# Mutating a minibinder against glutaredoxin 2

The target is bacterial glutaredoxin 2.

Target sequence: MGSTFLILYSKPGCHLCEGLQEKLTQVNQPKFILEIRDITTREDWFAVYQYEIPVLCQKLQDREKPLPRLSPRASVKQLEQMLQKYLI

Starting binder: QSIPPSSNMTPEEKKERSKEIRKRAKAIIKKMKKLGKGKKLVEELEEILKQEPYAIFAEFYIEDLEEELKQ

Predicted structure:
């Protein structure tokens, strides 16, 4: 309804994370605001995500909804299609 | 706010699944190397297997290699 907020859990040096972030900057639709979270700066993020980054979530009022993972080789268009399908 | 779970799987379940993924990866890598096919994808898959303890993204590369095998 209002703005769409996404969270990308990442860390410095994560090659797959950098690739996904680059693609996210190229998405035209849907529109969203992206928050990058460096898991090395918070122990609770690190404990949960250290072996699983990148993780992309939609930030909702009461929770964060994990979004489906895509191939690291997925196109920007495939990323747009996933977002259009799964964003609430 | 609480940190969401990354998946419904426990760490133990993720480790067990990664063993199956690694077994599938080893098989397709061996086959593609014997045929001289998919060298770049094989290298990328091998790198994922070294760096990612749960091999989460490896299945995507396995599927890509299986598709290339059909060609």
């Amino acid at each position: 309804m209002g703005s769409t907020f996404l969270i990308l859990y990442s860390k410095p040096g994560c090659h797959l994370c950098e690739g996904l972030q680059e693609k996210l900057t190229q998405v035209n639709q849907p529109k969203f605001i992206l928050e990058i979270r460096d898991i090395t700066t918070r122990e609770d993020w690190f404990a949960v995500y250290q072996y699983e980054i990148p993780v992309l979530c939609q930030k909702l009022q009461d929770r964060e909804k994990p979004l489906p993972r895509l191939s690291p080789r997925a196109s920007v268009k495939q990323l747009e299609q996933m977002l259009q399908k799964y964003l609430i | 706010q609480s940190i969401p779970p990354s998946s419904n799987m426990t760490p133990e379940e993720k480790k067990e699944r990664s063993k199956e993924i690694r077994k599938r990866a080893k098989a397709i890598i061996k086959k593609m190397k014997k045929l001289g096919k998919g060298k770049k994808l094989v290298e990328e898959l091998e790198e994922i297997l070294k760096q990612e303890p749960y091999a989460i993204f490896a299945e995507f590369y396995i599927e890509d290699l299986e598709e290339e095998l059909k060609q």

All structures and outcomes here are computational predictions about the interface, not measurements.

## Lysine 14 to arginine, isoleucine 56 to valine

Is the binder improved by these mutations?

Result: It appears not; predicted binding is about the same, so the starting design remains the incumbent. Arg14 keeps the salt bridge to target Glu52 and adds contact with Tyr51, but sits near like-charged Arg69. The smaller Val56 loses target Glu52.

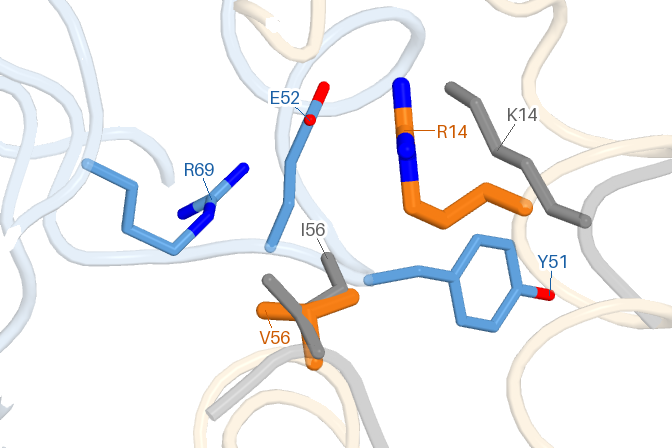
Lysine 14 to arginine and isoleucine 56 to valine (old gray, new orange), with target Tyr51, Glu52 and Arg69 (blue). Throughout, dashed lines are the polar contacts of just the one model drawn; the discussion ignores those that don't recur across predictions.

## Phenylalanine 57 to valine, aspartate 64 to leucine

Would these mutations leave binding unaffected?

Result: No, predicted binding drops. The mutant cannot be placed reliably, but may miss the ring against target Leu16, Pro54, Arg69 and Pro72, or the salt bridge to Arg73.

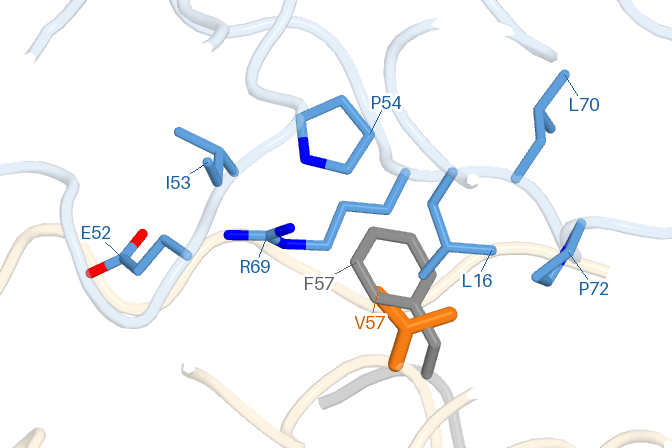
Phenylalanine 57 to valine, with target Leu16, Pro54 and Arg69.

## Phenylalanine 57 to tryptophan, tyrosine 61 to tryptophan

True or false: relative to the incumbent, these mutations favor binding.

Result: False; predicted binding is essentially unaffected. In a shifted pose, Trp57 hydrogen-bonds to the backbone of target Glu52 and Ile53, while Trp61 loses target Arg73. Gains and losses may cancel.

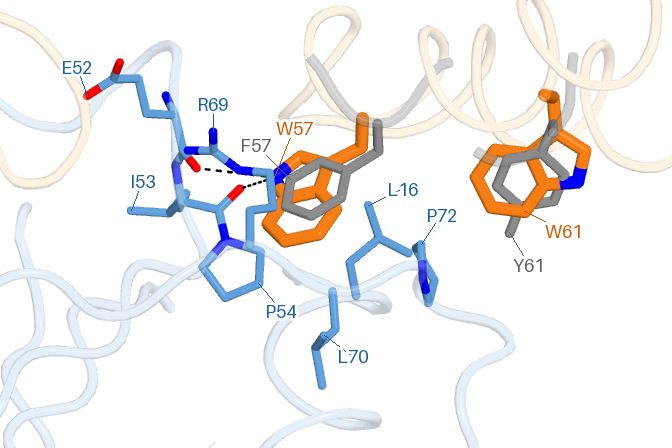
Phenylalanine 57 and tyrosine 61 to tryptophan, with target Glu52, Ile53 and Pro72.

## Phenylalanine 60 to glutamine, tyrosine 61 to leucine

What is the effect on complex formation?

Result: It is predicted to be disfavored. No dependable pose emerges, but the original rings cover target Arg69 through Arg73, and their replacements probably pack less well.

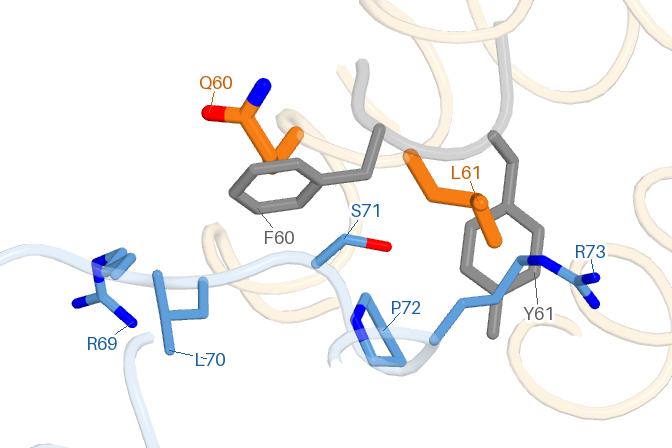
Phenylalanine 60 to glutamine and tyrosine 61 to leucine, with target Arg69 through Arg73.

## Isoleucine 48 to proline, phenylalanine 60 to tyrosine

Does this pair improve the binder?

Result: It appears not; predicted binding worsens greatly, and the pose is uncertain. Proline replaces a residue touching target Leu16 and may disrupt the binder's second helix, though Tyr60 could also contribute.

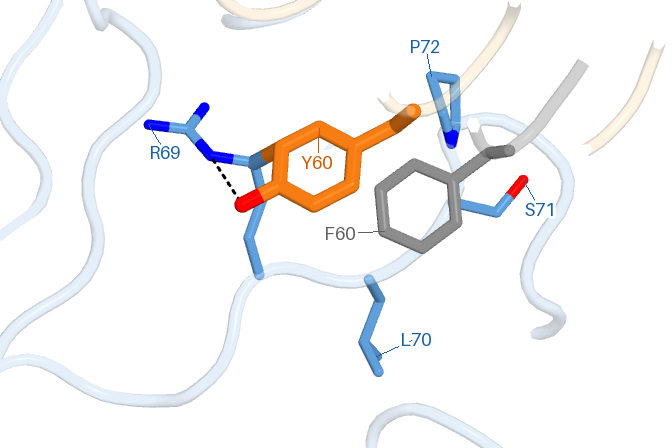
Phenylalanine 60 to tyrosine, with target Arg69 through Pro72.

## Serine 2 to leucine, phenylalanine 57 to tyrosine

Is it true that binding would be unaffected?

Result: No, predicted binding rises greatly, and this mutant becomes the incumbent. Unlike serine, Leu2 nestles against target Pro68, Leu70 and Tyr86. Tyr57 retains the ring's contacts and hydrogen-bonds to the backbone of target Pro54. The pose shifts, pairing the backbones of binder Ile3 and target Arg69. Either mutation, or both, could be responsible.

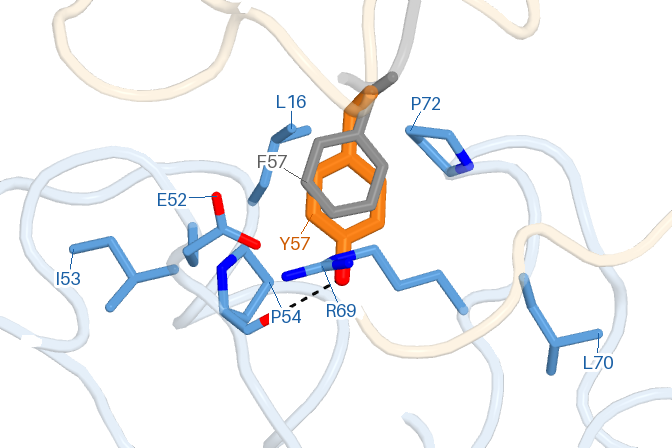
Phenylalanine 57 to tyrosine, with target Leu16, Pro54 and Arg69.

## Proline 53 to glycine

True or false: this mutation favors binding.

Result: True; predicted binding improves, giving a new incumbent. Packing against target Tyr51 and Ile53 gives way to backbone hydrogen bonds with Glu52 and Ile53. Proline's rigidity and missing amide hydrogen probably prevent that pairing.

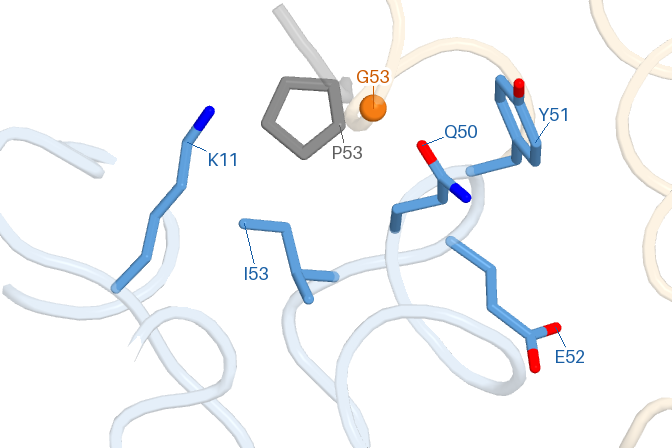
Proline 53 to glycine, with target Tyr51, Glu52 and Ile53.

## Arginine 17 to tryptophan, phenylalanine 60 to glutamate

How does complex formation respond?

Result: It is predicted to be strongly disfavored. Trp17 forfeits a salt bridge to target Glu52. Glu60 gains one to target Arg73 but loses packing against Arg69 and Leu70, apparently a poor overall trade.

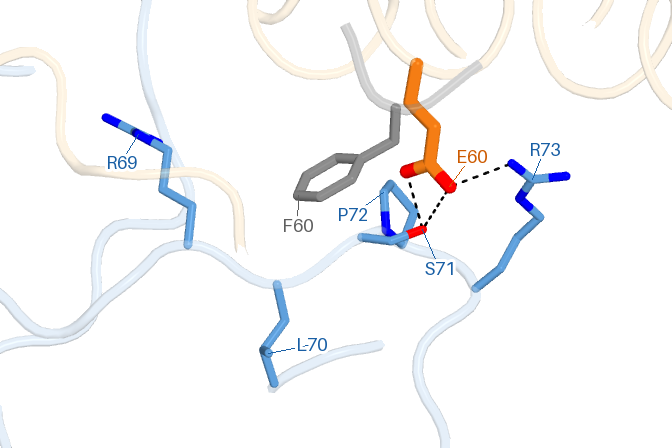
Phenylalanine 60 to glutamate, with target Arg69 through Arg73.

## Glycine 53 to histidine

Is the binder improved by this mutation?

Result: It appears not; predicted binding hardly changes, and glycine stays. His53 keeps both backbone bonds and adds packing against target Lys11 and Ile53, suggesting that the backbone matters most here.

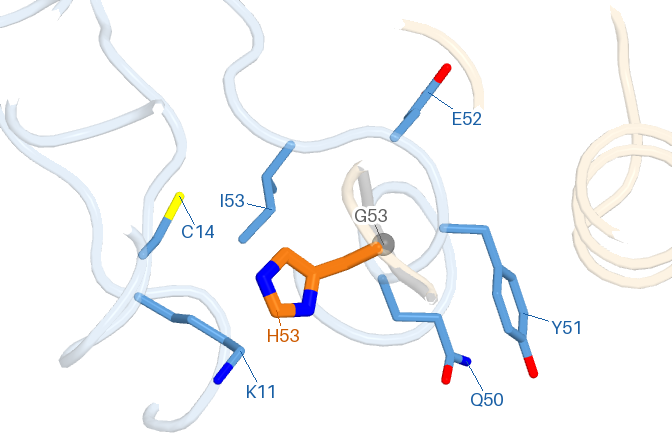
Glycine 53 to histidine, with target Lys11, Glu52 and Ile53.

## Leucine 2 to lysine, isoleucine 3 to leucine

Would this pair leave binding unaffected?

Result: No, predicted binding drops. Charged Lys2 leaves the hydrophobic patch. Leu3 reaches target Lys65, Pro68 and Tyr86 but loses the backbone bond to Arg69, and binder Pro5 loses its packing, suggesting a poorly seated tail.

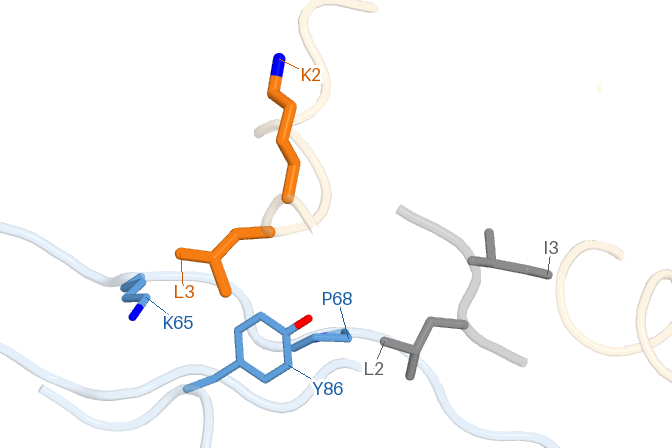
Leucine 2 to lysine and isoleucine 3 to leucine, old binder overlaid on the new pose, with target Lys65, Pro68 and Tyr86.

## Lysine 14 to methionine

True or false: this mutant binds better than the incumbent.

Result: False; predicted binding weakens. Met14 still touches target Tyr51 and Glu52, but loses the Glu52 salt bridge and a hydrogen bond to the Val48 backbone. The charged tip seems to matter.

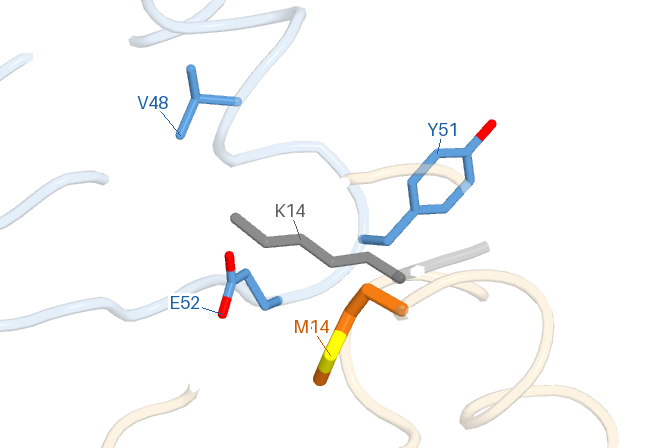
Lysine 14 to methionine, with target Val48, Tyr51 and Glu52.

## Phenylalanine 60 to isoleucine

What happens to complex formation?

Result: It is predicted to be strongly disfavored. Phe60 spans target Arg69, Leu70 and Ser71, whereas isoleucine reaches only Ser71. Hydrophobicity alone seems insufficient without the broad ring.

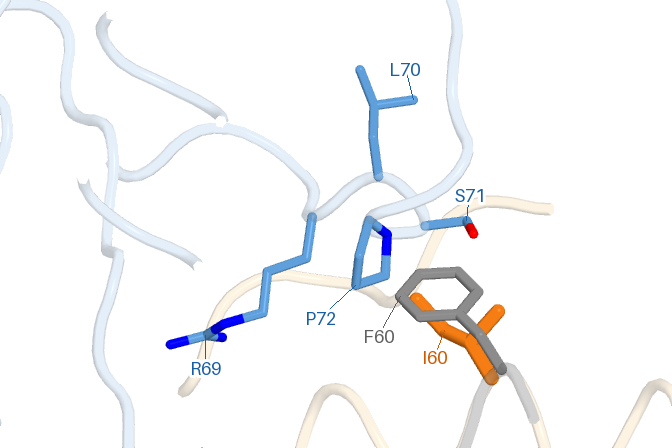
Phenylalanine 60 to isoleucine, with target Arg69 through Pro72.

## Serine 18 to aspartate, tyrosine 61 to arginine

Do these mutations improve the binder?

Result: It appears not; predicted binding worsens greatly. Asp18 loses a hydrogen bond to the backbone of target Tyr51. Arg61 bonds to target Ser71 but leaves Pro72 and brings positive charge beside Arg73. Either change could hurt.

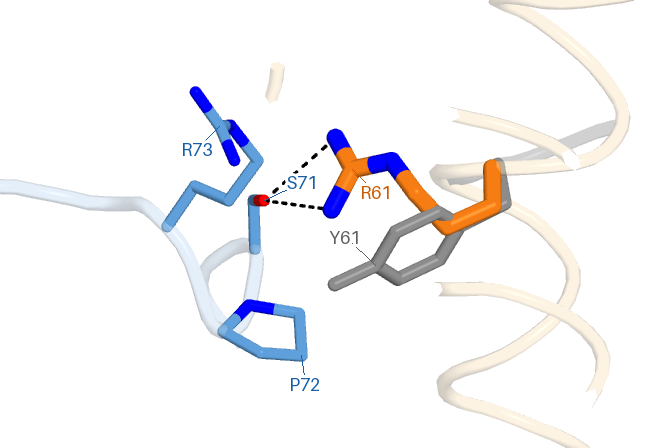
Tyrosine 61 to arginine, with target Ser71, Pro72 and Arg73.

## Serine 6 to valine

Is it true that this mutation leaves binding unaffected?

Result: No, predicted binding falls. Lacking a hydroxyl, Val6 touches target Glu52 without serine's hydrogen bond. The backbone bonds of binder Gly53 also disappear, probably adding to the cost.

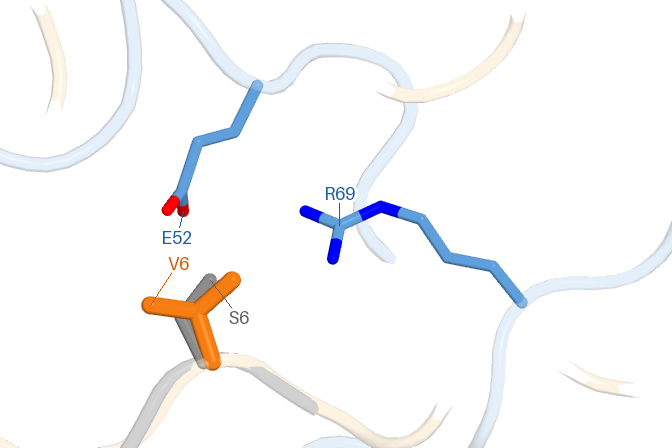
Serine 6 to valine, with target Glu52 and Arg69.

## Lysine 15 to alanine

True or false: this mutation favors binding.

Result: False; predicted binding stays about level, and the incumbent stands. Both residues touch target Tyr51, so lysine's length and charge seem dispensable here.

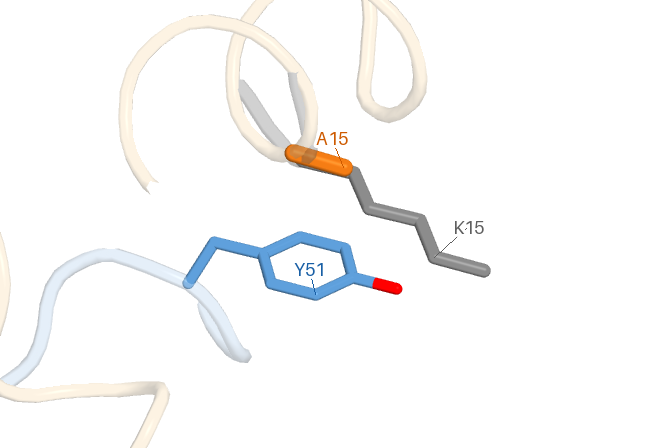
Lysine 15 to alanine, with target Tyr51.

## Lysine 14 to tyrosine, isoleucine 56 to threonine

How does this pair affect complex formation?

Result: It is predicted to be strongly disfavored. Tyr14 retains target Tyr51 but loses Val48 and the Glu52 salt bridge. Thr56 trades packing against target Glu52 for a hydrogen bond to the Tyr51 backbone. A weaker hold on Glu52 is a plausible cause.

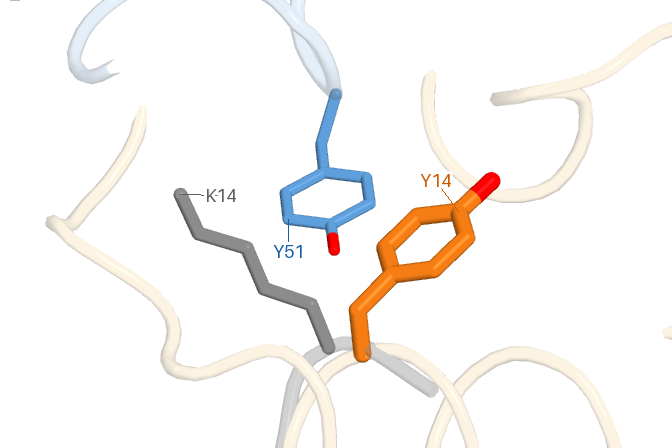
Lysine 14 to tyrosine, old binder overlaid on the new pose, with target Tyr51.

## Glutamine 51 to histidine, tyrosine 54 to valine

Is the binder improved by this pair?

Result: It appears so; predicted binding strengthens, and this mutant becomes the incumbent. Gln51 only grazes target Lys11, and His51 makes no lasting contact. Val54 keeps target Leu16 and gains Ile53, but gives up Cys14 and hydrogen bonds to His15. These contacts do not clearly explain the gain.

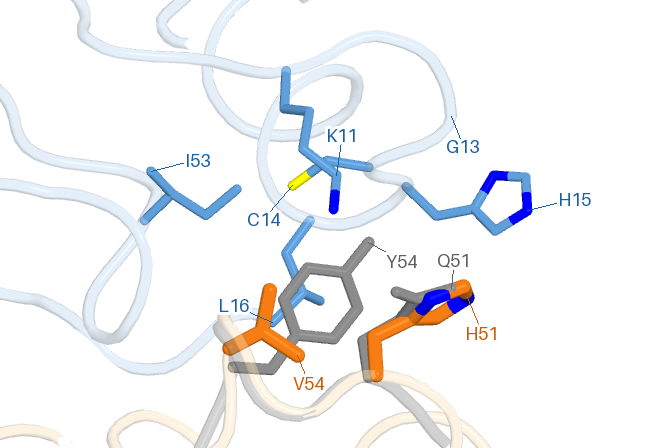
Glutamine 51 to histidine and tyrosine 54 to valine, with target Lys11, His15, Leu16 and Ile53.

## Proline 11 to serine

Would this mutation leave binding unaffected?

Result: Yes, predicted binding is essentially unaffected, and proline stays. Ser11 replaces glancing contacts with target Ala47 and Tyr51 with a hydrogen bond to the Ala47 backbone, to no evident benefit.

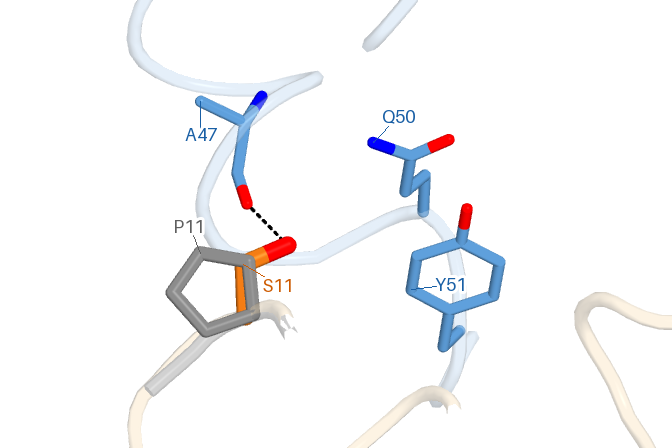
Proline 11 to serine, with target Ala47, Gln50 and Tyr51.

## What the target wants from a binder

The best design, predicted to bind far better than the start, carries serine 2 to leucine, glutamine 51 to histidine, proline 53 to glycine, tyrosine 54 to valine and phenylalanine 57 to tyrosine.

Final binder: QLIPPSSNMTPEEKKERSKEIRKRAKAIIKKMKKLGKGKKLVEELEEILKHEGVAIYAEFYIEDLEEELKQ

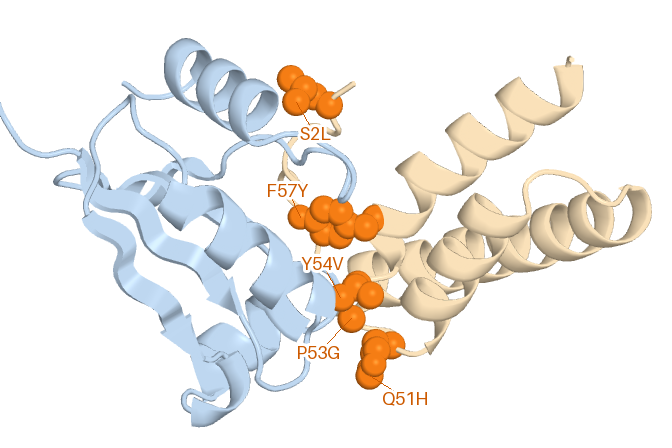
The final complex, target pale blue and binder pale orange, with mutated side chains as orange spheres.

The predictions favor aromatic rings at binder positions 57, 60 and 61, covering target Leu16, Pro54 and Arg69 through Arg73, with the clearest evidence for Phe60. They favor polar partners for target Glu52: a positive charge at binder position 14, serine's hydroxyl at 6, and a backbone free to hydrogen-bond at 53. Hydrophobic Leu2 and Val54 and the hydroxyl of Tyr57 also appear to suit the binder, though each arrives alongside another mutation.

The predictions argue against proline at binder position 53, a neutral residue at 14, valine at 6 and losing the ring at 60. Paired mutations also caution against proline in the second helix and positive charge at 2 or 61.